# Substitutions in an antibody Fv modelled against a rhodanese domain-containing protein

The target was a rhodanese domain-containing protein from Eggerthellales.

Target sequence: MAAQIVDAQFVRSHIGKLPIIDVRPAELYDEGHIPTAINVCVADFDRYGAEEADEFSKECRRHAFTEECPIIVYCQVGRHAKQACDLLEAEGYQHLYLYLGSFDDWASDPENPIEK

Starting Fv, with heavy (H:) and light (L:) chains each numbered sequentially: VH: QVQLQESGPGLVKPSETLSLTCTVSGGSISSDVYIWGWIRQPPGKGLEWIGSIFHSGSTSYNPSLKSRVTISVDTSKNQFSLKMNSMTAADTAVYYCARLDFSIVYRGRPLFVMSFAYWGQGTLVTVSS VL: QSALTQPPSVSGAPGQRVAISCTGSSANFGPGNFIHWYQQLPRTAPKLLIYGNDQRPSGVPDRFSGSQSGTSASLVITGLQPEDEADYFCQSTDRRLRAKVFGTGTKVTVL

Predicted starting complex, target first:
């Protein structure tokens, strides 16, 4: 299944209701992230093969995510979130929501909550 | 307030296909936060998960049954359905539809879990000549 | 291997404590994997009793509690009441099989 692109309103209405994965480096996550988001950092998105996809998927499962779970994925600007969705789809995840605007879009609206 | 109701034949002949429908009322099957499932229970025995479906049509199946099970959704009727081919006497069971809900649990950080929070009343399907 | 193991039955007198074990493999337990419990009264559908190892849905009395450690989980009923006589099932996700699995079931008898 191709990831479904979603906007900030979708993400805001699903805080506390769906898993949210932040694929940014831990330093950026620690400075501020979408409430309830879990940081799952990918070391090098540009070099990922089948083994790296499997390790990323296993880390997601350690956060109680299974392939049937709807999952929101974001990064800083959207590119790495798209790559993360591609990796998860290859590992059998079927219900991915790509927040393409990602944290830059989220932070641009002062009404959006930020958690540290 | 959500209610799930199974419907379909109570008797199926061996080798034929079971077809069941679950009608959802008091809520929408098109919700992005729920997954819809089928579970069965042979008389006097335990529960077996058959499969689940998201409103997009995406499915997950019990590997032991996957070769003969199809689950589908009809969002316009607020229904989801089960087809199971090649029925045998071993498939005699009460069949339940259910809704999987997400809940948040904190263990130093948020974790999301899914559980079967709402169940239909169940329908007995007997496989007999 | 697709089922979680529970004792077939446990019993207690009204007011007593009973415990139901649920055991499985590392595929059913561990960080991020959770055990849920369902109560099934005679001739009725199962009802969610405990989720996420130890969380009670609204309306479930606090005499029901759950816990998990290692590859085992436990449902404890304190102050046993006659209406607690039912079948109880644990449930988890088997990460290896990518399947939802239920326990073998435990009948609780109130003496």
């Amino acid at each position: 299944m191709a990831a479904q692109i979603v906007d900030a309103q979708f993400v805001r209405s699903h805080i506390g209701k769906l898993p949210i994965i932040d694929v940014r480096p831990a330093e950026l996550y620690d400075e501020g992230h979408i409430p309830t988001a879990i940081n799952v950092c990918v070391a090098d998105f540009d070099r990922y093969g089948a083994e790296e996809a499997d390790e990323f998927s296993k880390e997601c499962r350690r956060h109680a995510f299974t392939e049937e779970c709807p999952i929101i994925v974001y990064c800083q600007v959207g590119r790495h979130a798209k790559q993360a969705c591609d990796l998860l789809e290859a590992e059998g995840y079927q219900h991915l929501y790509l927040y393409l605007g990602s944290f830059d879009d989220w932070a641009s609206d002062p009404e959006n909550p930020i958690e540290k | 307030q959500v209610q799930l109701q199974e419907s379909g034949p109570g008797l199926v002949k061996p080798s034929e296909t079971l077809s069941l429908t679950c009608t959802v009322s008091g809520g929408s099957i098109s919700s992005d936060v729920y997954i819809w499932g089928w579970i069965r229970q042979p008389p006097g025995k335990g529960l077996e998960w058959i499969g689940s479906i998201f409103h997009s049509g995406s499915t997950s199946y019990n590997p032991s049954l996957k070769s003969r099970v199809t689950i589908s959704v009809d969002t316009s009727k607020n229904q989801f359905s089960l087809k199971m081919n090649s029925m045998t006497a071993a498939d005699t069971a009460v069949y339940y539809c259910a809704r999987l809900d997400f809940s948040i649990v904190y263990r130093g950080r948020p974790l999301f879990v899914m559980s079967f929070a709402y169940w239909g009343q169940g329908t007995l399907v007997t496989v007999s000549s | 291997q697709s089922a979680l193991t529970q004792p077939p039955s446990v019993s207690g007198a009204p007011g007593q404590r009973v415990a139901i074990s649920c055991t499985g493999s590392s595929a059913n337990f561990g960080p991020g994997n959770f055990i849920h419990w369902y109560q099934q009264l005679p001739r009725t559908a199962p009802k969610l009793l405990i989720y996420g190892n130890d969380q009670r849905p609204s309306g479930v009395p606090d005499r029901f509690s759950g816990s998990q450690s290692g590859t085992s989980a436990s449902l404890v009923i304190t102050g046993l009441q006659p209406e607690d006589e039912a079948d109880y099932f644990c449930q988890s996700t088997d990460r290896r099989l990518r399947a939802k699995v239920f326990g073998t079931g435990t009948k609780v008898t109130v003496l």

All structures and outcomes below were computed rather than measured, and remain plausible but untested predictions.

## H:Ser52 to Asn and L:Phe34 to Tyr

The starting design served as the first reference, the best design so far on which each variant was built. H:Ser52, which had no stable target contact, was changed to Asn, and L:Phe34, which rested against target Ala64, to Tyr. Predicted binding was essentially unchanged, and the reference was kept. H:Asn52 formed a hydrogen bond to target Glu68, while L:Tyr34 preserved the Ala64 contact. The new bond may have done little more than replace one to water.

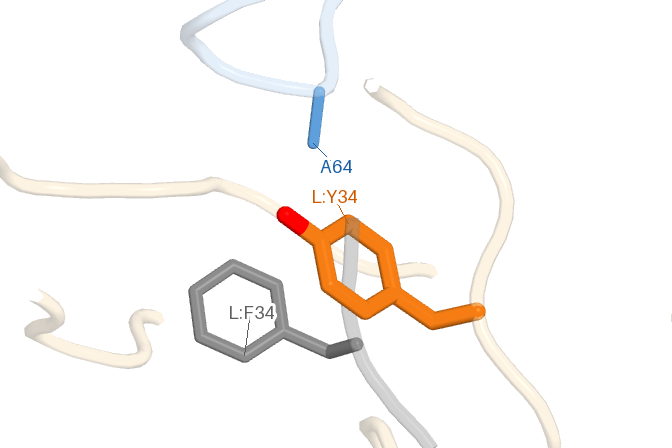
L:Phe34 to Tyr beside target Ala64, with the old side chain in gray, the new one in orange and the target in blue. Dashes in these pictures mark polar contacts in a single prediction; the description keeps to bonds found in a majority of the models.

## L:Lys100 to Arg

L:Lys100 in CDR-L3, which formed a salt bridge with target Glu68, was replaced by Arg. The variant ranked lower and was dropped. It could not be placed reliably on the target, so no contacts explained the result. Since the charge was conserved, the larger guanidinium group may have fitted poorly.

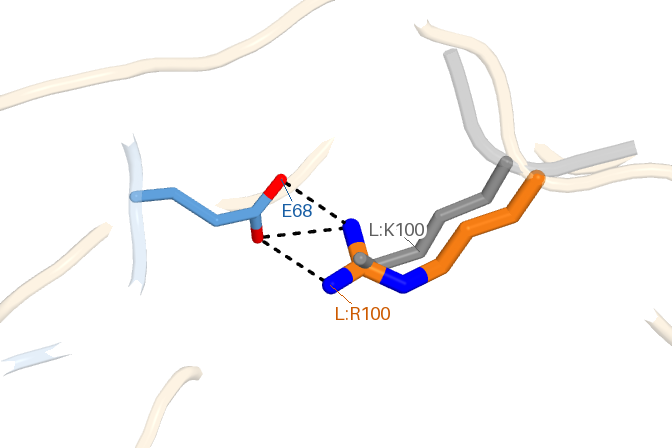
L:Lys100 to Arg, with target Glu68.

## H:Ser52 to Lys, H:Phe54 to Ser, L:Pro31 to Ala and L:Gly32 to Ala

In CDR-H2, Lys replaced the uncontacted H:Ser52, and Ser replaced H:Phe54, whose ring lay against target Pro70, His95 and Tyr97. In CDR-L1, Ala replaced both L:Pro31, which grazed target Arg61, and L:Gly32, which grazed Arg61, Arg62 and Ala64. Predicted binding was much weaker, and the reference stood. No dependable binding mode emerged. Loss of the aromatic packing was a plausible cause, although no substitution was tested separately.

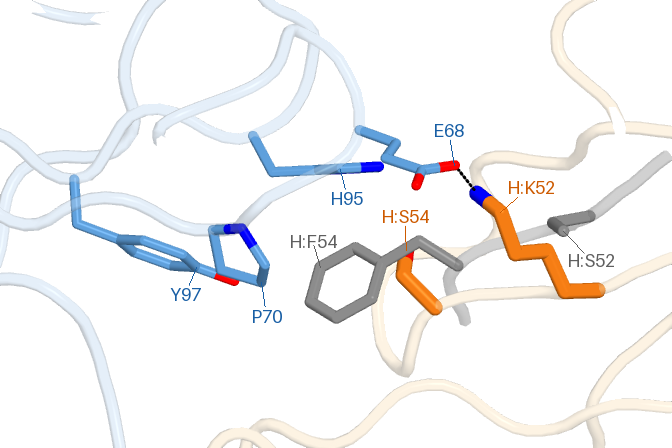
H:Phe54 to Ser and H:Ser52 to Lys, with target Glu68, Pro70, His95 and Tyr97.

## H:Asp32 to Gly

H:Asp32 in CDR-H1 had no persistent target contact and was changed to Gly. By the model, this variant was far less likely to bind, and it was discarded. Its position on the target was uncertain, and the reference contacts did not account for the loss. Asp may have supported a loop conformation that the more flexible Gly did not maintain.

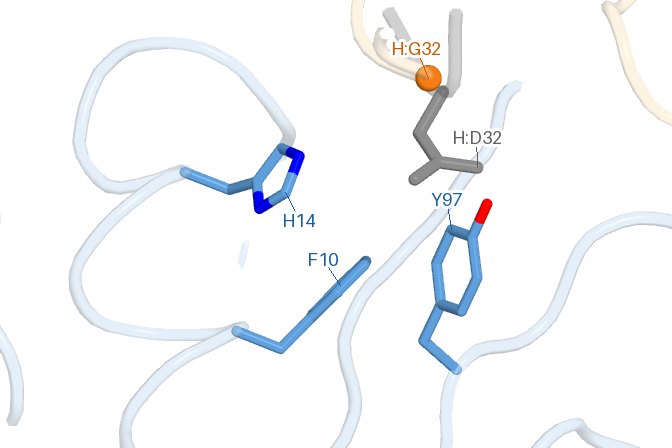
H:Asp32 to Gly, with target Phe10, His14 and Tyr97.

## H:Phe112 to Arg and L:Pro31 to Lys

H:Phe112 in CDR-H3, which covered target loop residues Lys17, Leu18 and Pro19, became Arg. L:Pro31, in marginal contact with target Arg61, became Lys. The pair was predicted to diminish binding greatly and was not retained. The model found no convincing arrangement of the complex. Charge may have been unwelcome on the largely nonpolar surface around Leu18 and Pro19, or L:Lys31 may have been repelled by Arg61.

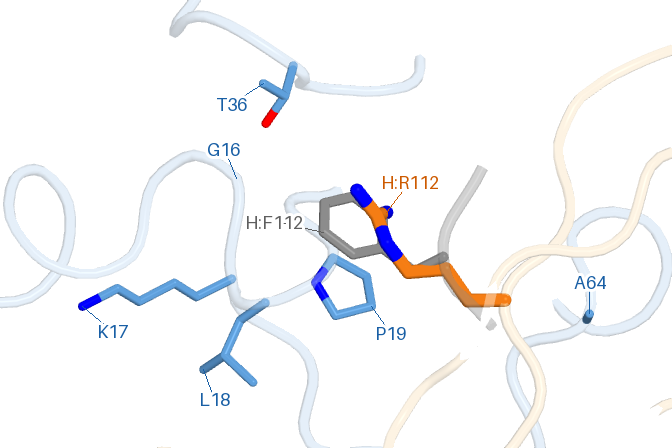
H:Phe112 to Arg, with target Gly16, Lys17, Leu18, Pro19, Thr36 and Ala64.

## H:Phe102 to Tyr and H:Met114 to Glu

In CDR-H3, Tyr replaced H:Phe102, which contacted target Leu18, Cys69 and Pro70, and Glu replaced H:Met114, which lay against target Glu68 and Cys69. Predicted binding was weaker, leaving the reference in place.

H:Tyr102 kept Cys69 and Pro70 but lost Leu18, and H:Phe54 separated from target Tyr97. H:Glu114 hydrogen-bonded to target Thr66 but sat close to the negatively charged Glu68. Repulsion between the carboxylates may have outweighed that bond, though the lost packing could also have contributed.

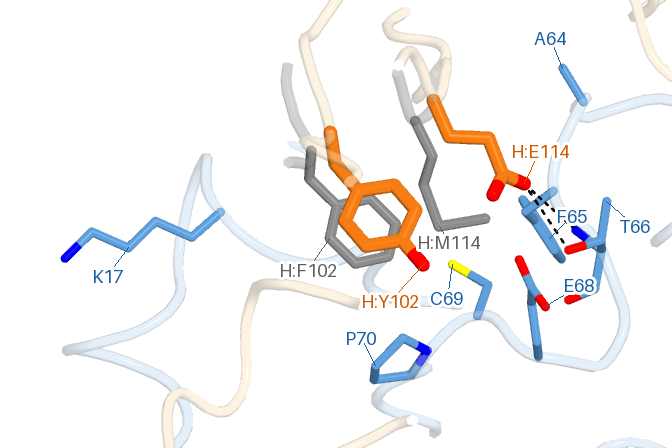
H:Phe102 to Tyr and H:Met114 to Glu, with target residues including Thr66, Glu68, Cys69 and Pro70.

## H:Leu111 to Thr and H:Met114 to Arg

H:Leu111 in CDR-H3, which leaned on target helix residue His63, was changed to Thr, and H:Met114, against target Glu68 and Cys69, to Arg. The variant ranked higher and became the reference.

The Fv shifted on the target. H:Thr111 only brushed target Ile38, and H:Arg114 lightly touched Lys17, Pro19, Cys69 and Pro70. H:Val33 moved from target Leu18 to Lys17, H:Ile35 gained Cys69 and H:Ser52 gained Glu68, whereas H:Phe54 lost Tyr97 and H:Phe102 lost Cys69. A positive charge may have suited the neighborhood of Glu68, although no salt bridge appeared. The benefit could equally have come from the repositioning, and could not be assigned to either substitution.

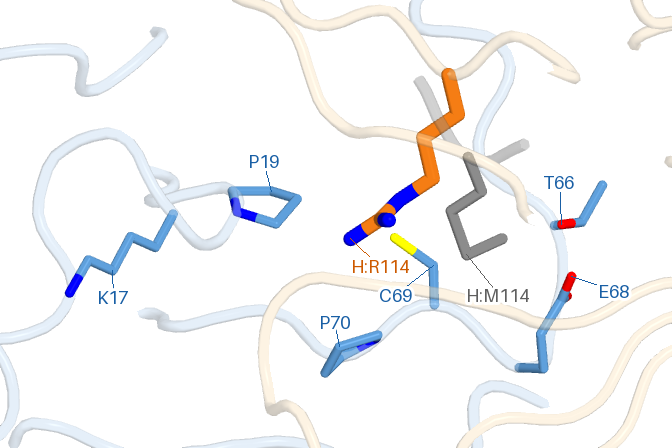
H:Met114 to Arg, with target Lys17, Pro19, Thr66, Glu68, Cys69 and Pro70.

## H:Ser52 to Arg and H:Thr59 to Leu

In CDR-H2, H:Ser52, now against target Glu68, became Arg, and H:Thr59, whose backbone hydrogen-bonded to target Gln94, became Leu. The variant ranked far lower and was set aside. Its complex was too uncertain to interpret. Although Arg complements Glu68 in charge, position 52 may have lacked room for a long side chain, consistent with the earlier Lys variant. Both carried other substitutions, however.

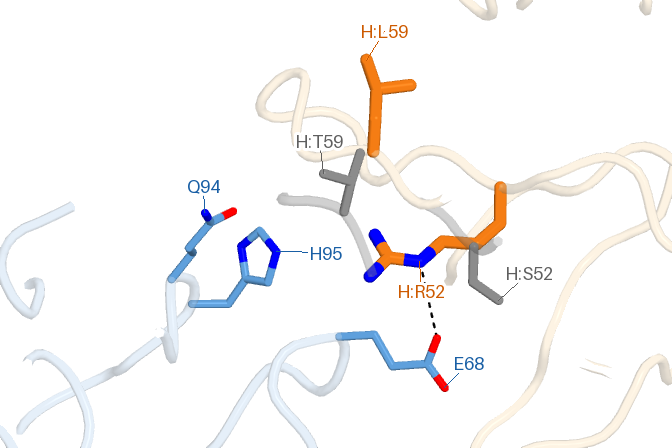
H:Ser52 to Arg and H:Thr59 to Leu, with target Glu68, Gln94 and His95.

## H:Phe102 to Pro

H:Phe102, which since the shift had lain along target Gly16, Lys17, Leu18 and Pro19, was replaced by Pro. This single substitution was predicted to boost binding greatly and was carried forward.

H:Pro102 contacted only Lys17. Meanwhile, H:Phe112 left target Ile20, Thr36 and Ile38 and settled against Lys17 and Leu18. Removing one ring may have freed this surface for the other, and the restricted backbone of proline may have held CDR-H3 in a suitable shape. Tyr, tried earlier, would have offered neither advantage.

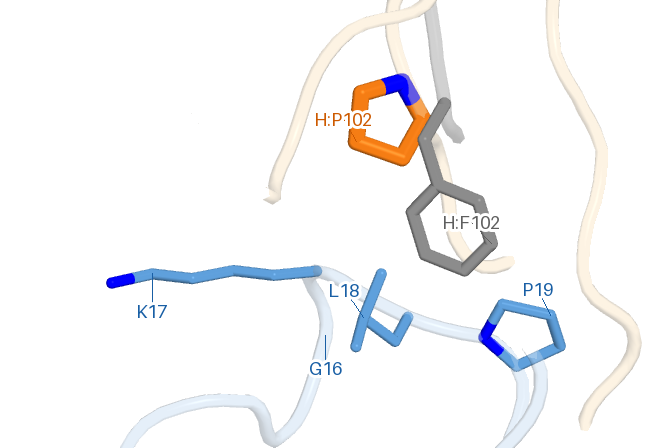
H:Phe102 to Pro, with target Gly16, Lys17, Leu18 and Pro19.

## H:Ile35 to Tyr, H:Ser58 to Phe, L:Pro31 to Gly and L:Arg95 to Trp

Tyr replaced H:Ile35 in CDR-H1, which contacted target Glu68, Cys69 and Pro70, and Phe replaced H:Ser58 in CDR-H2, which contacted Glu68 and Gln94. L:Pro31, just reaching target Arg62, became Gly. L:Arg95 in CDR-L3, which lay against Arg62 and Ala64 and hydrogen-bonded to the Arg62 backbone, became Trp. The model rated this variant much less likely to bind, and the reference was unchanged.

H:Tyr35 bonded to the Cys69 backbone and L:Gly32 to that of Arg62. However, H:Phe58 retained only Gln94, and L:Trp95 and L:Gly31 merely skimmed Arg62. H:Thr59 also lost its bond to Gln94, and H:Ser60 its contact with Glu68. The bulky aromatic groups may together have disrupted a closely fitted polar surface.

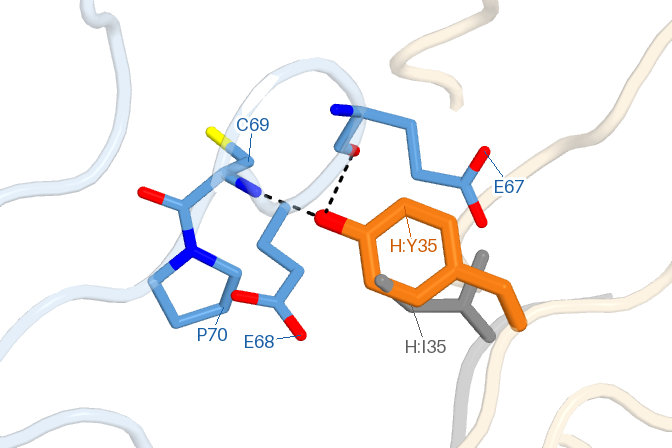
H:Ile35 to Tyr, with target Glu67, Glu68, Cys69 and Pro70.

## H:Ser58 to Thr and H:Pro110 to Lys

H:Ser58, against target Glu68 and Gln94, was changed to Thr, and H:Pro110 in CDR-H3, against target Thr36, to Lys. Together they were predicted to diminish binding, and the variant was not adopted.

H:Lys110 formed a salt bridge with target Glu115, lay along Thr36 and Ile38, and hydrogen-bonded to Tyr29, the Ala37 backbone and, through its own backbone, His63. H:Thr58 contacted Gln94 and His95 but not Glu68. Elsewhere, H:Thr59 lost Gln94, H:Ser60 lost Glu68 and H:Pro102 lost Lys17, which may have outweighed the gains.

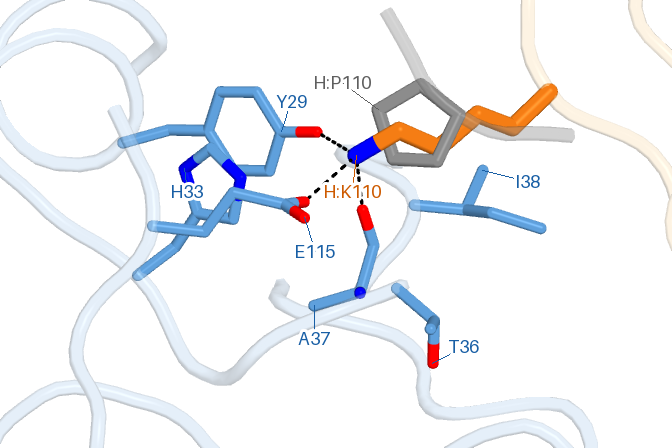
H:Pro110 to Lys, with target Tyr29, His33, Thr36, Ala37, Ile38 and Glu115.

## H:Pro110 to Lys

H:Pro110, in contact with target Thr36, was next changed to Lys alone. Predicted binding was weaker than for the reference, which was retained. H:Lys110 again reached target Tyr29, Thr36, Ala37 and Glu115, and H:Arg109 gained a salt bridge with Glu59. Yet H:Ser56 lost its hydrogen bond to target His95, and H:Ser58 parted from Glu68 and Gln94. In this background, the new CDR-H3 contacts apparently came at the expense of CDR-H2.

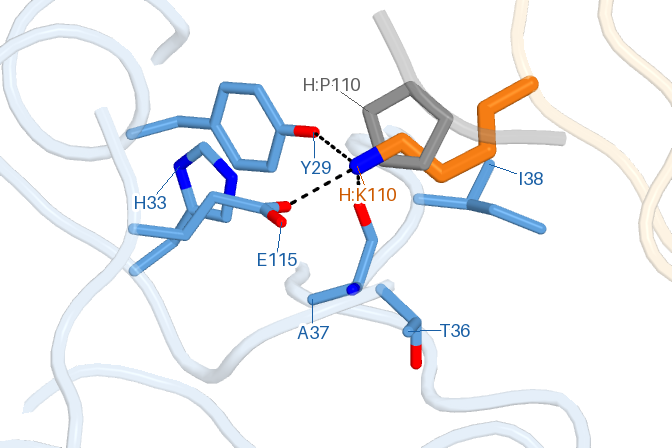
H:Pro110 to Lys as a single substitution, with target Tyr29, His33, Thr36, Ala37, Ile38 and Glu115.

## H:Ser52 to Pro, H:Pro110 to Lys, L:Arg98 to Tyr and L:Lys100 to His

H:Ser52, by now hydrogen-bonded to target Glu68, became Pro, and H:Pro110, against target Thr36, became Lys. Tyr replaced L:Arg98, which formed salt bridges with target Glu67 and Glu91 but lay near the like-charged Arg61. His replaced L:Lys100, then resting on target Thr66. Predicted binding was stronger, making this variant the reference.

H:Pro52 sat against Glu68, L:Tyr98 lay on Arg61, and L:His100 grazed target Phe65. H:Lys110 engaged the Tyr29 and Glu115 site as before, adding a hydrogen bond to His33. CDR-H2 lost some Gln94 contacts, but H:Phe54 gained Glu68, H:Ser58 bonded to His95 and H:Ser60 to Thr66.

Because H:Lys110 alone had ranked lower, the gain evidently depended on at least one accompanying substitution. H:Pro52 may have steadied CDR-H2, or L:Tyr98 may have relieved repulsion from Arg61.

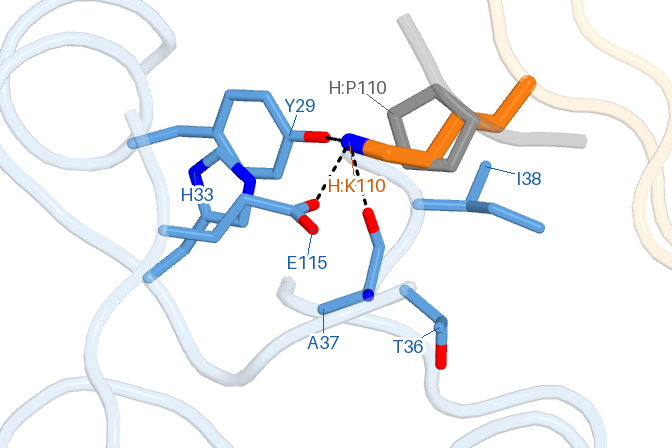
H:Pro110 to Lys in the combined variant, with target Tyr29, His33, Thr36, Ala37, Ile38 and Glu115.

## H:Asp32 to Glu

H:Asp32, which now hydrogen-bonded to target Tyr97, was lengthened to Glu. The variant ranked much lower and was not kept. H:Glu32 lay against target helix residues Phe10 and His14, bonding to His14 instead of Tyr97. Despite some gains elsewhere, H:Pro52 lost Glu68, H:Phe54 lost His95 and H:Ser58 lost its bond to Gln94. Together with the Gly result, this suggested that the particular geometry of Asp mattered and that charge alone was insufficient.

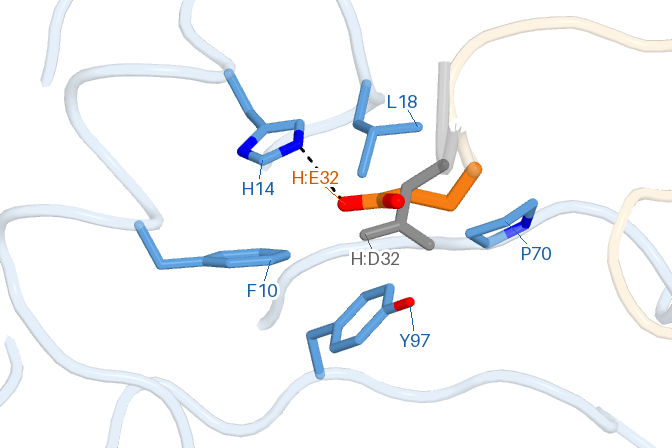
H:Asp32 to Glu, with target Phe10, His14, Leu18, Pro70 and Tyr97.

## Final design and predicted preferences of the target

The best design combined H:Ser52 to Pro, H:Phe102 to Pro, H:Pro110 to Lys, H:Leu111 to Thr, H:Met114 to Arg, L:Arg98 to Tyr and L:Lys100 to His. It ranked far higher than the starting Fv, and its interface was modelled with confidence.

Final sequence: VH: QVQLQESGPGLVKPSETLSLTCTVSGGSISSDVYIWGWIRQPPGKGLEWIGPIFHSGSTSYNPSLKSRVTISVDTSKNQFSLKMNSMTAADTAVYYCARLDPSIVYRGRKTFVRSFAYWGQGTLVTVSS VL: QSALTQPPSVSGAPGQRVAISCTGSSANFGPGNFIHWYQQLPRTAPKLLIYGNDQRPSGVPDRFSGSQSGTSASLVITGLQPEDEADYFCQSTDRRLYAHVFGTGTKVTVL

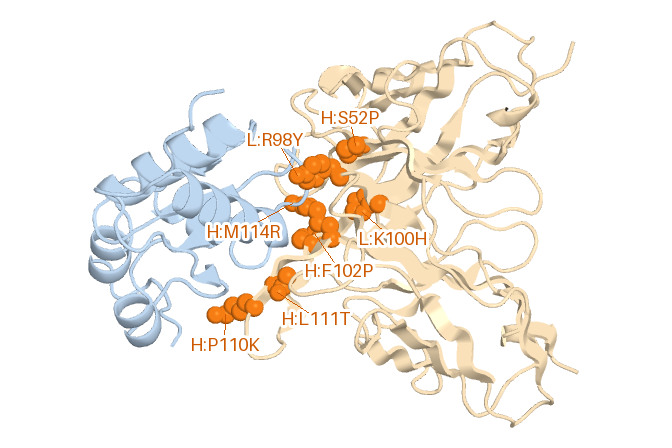
The final complex, with the target in pale blue, the Fv in pale orange and side chains that differ from the start as orange spheres.

The predictions favored an interface carried mainly by the heavy chain. Aromatic rings suited the target's loops, with H:Phe112 on Lys17, Leu18 and Pro19, and H:Phe54 on Glu68, Pro70 and His95. The small hydroxyl side chains of H:Ser56, H:Ser58 and H:Ser60 supplied hydrogen bonds across target Thr66, Glu68, Gln94 and His95, and compact residues were preferred at H:52. The clearest single-position preferences were for Pro at H:102, beside target Lys17, and Asp at H:32, beside Tyr97. H:Thr111 with H:Arg114, H:Lys110 near target Glu115, and L:Tyr98 on Arg61 were supported only in combinations.

The predictions disfavored Gly or Glu at H:32 and Arg at L:100. With less certainty, because the substitutions were grouped, they also argued against replacing H:Phe54 or H:Phe112 with polar residues, placing an acid at H:114 near target Glu68, and crowding that region with long or bulky side chains at H:35, H:52 or H:58.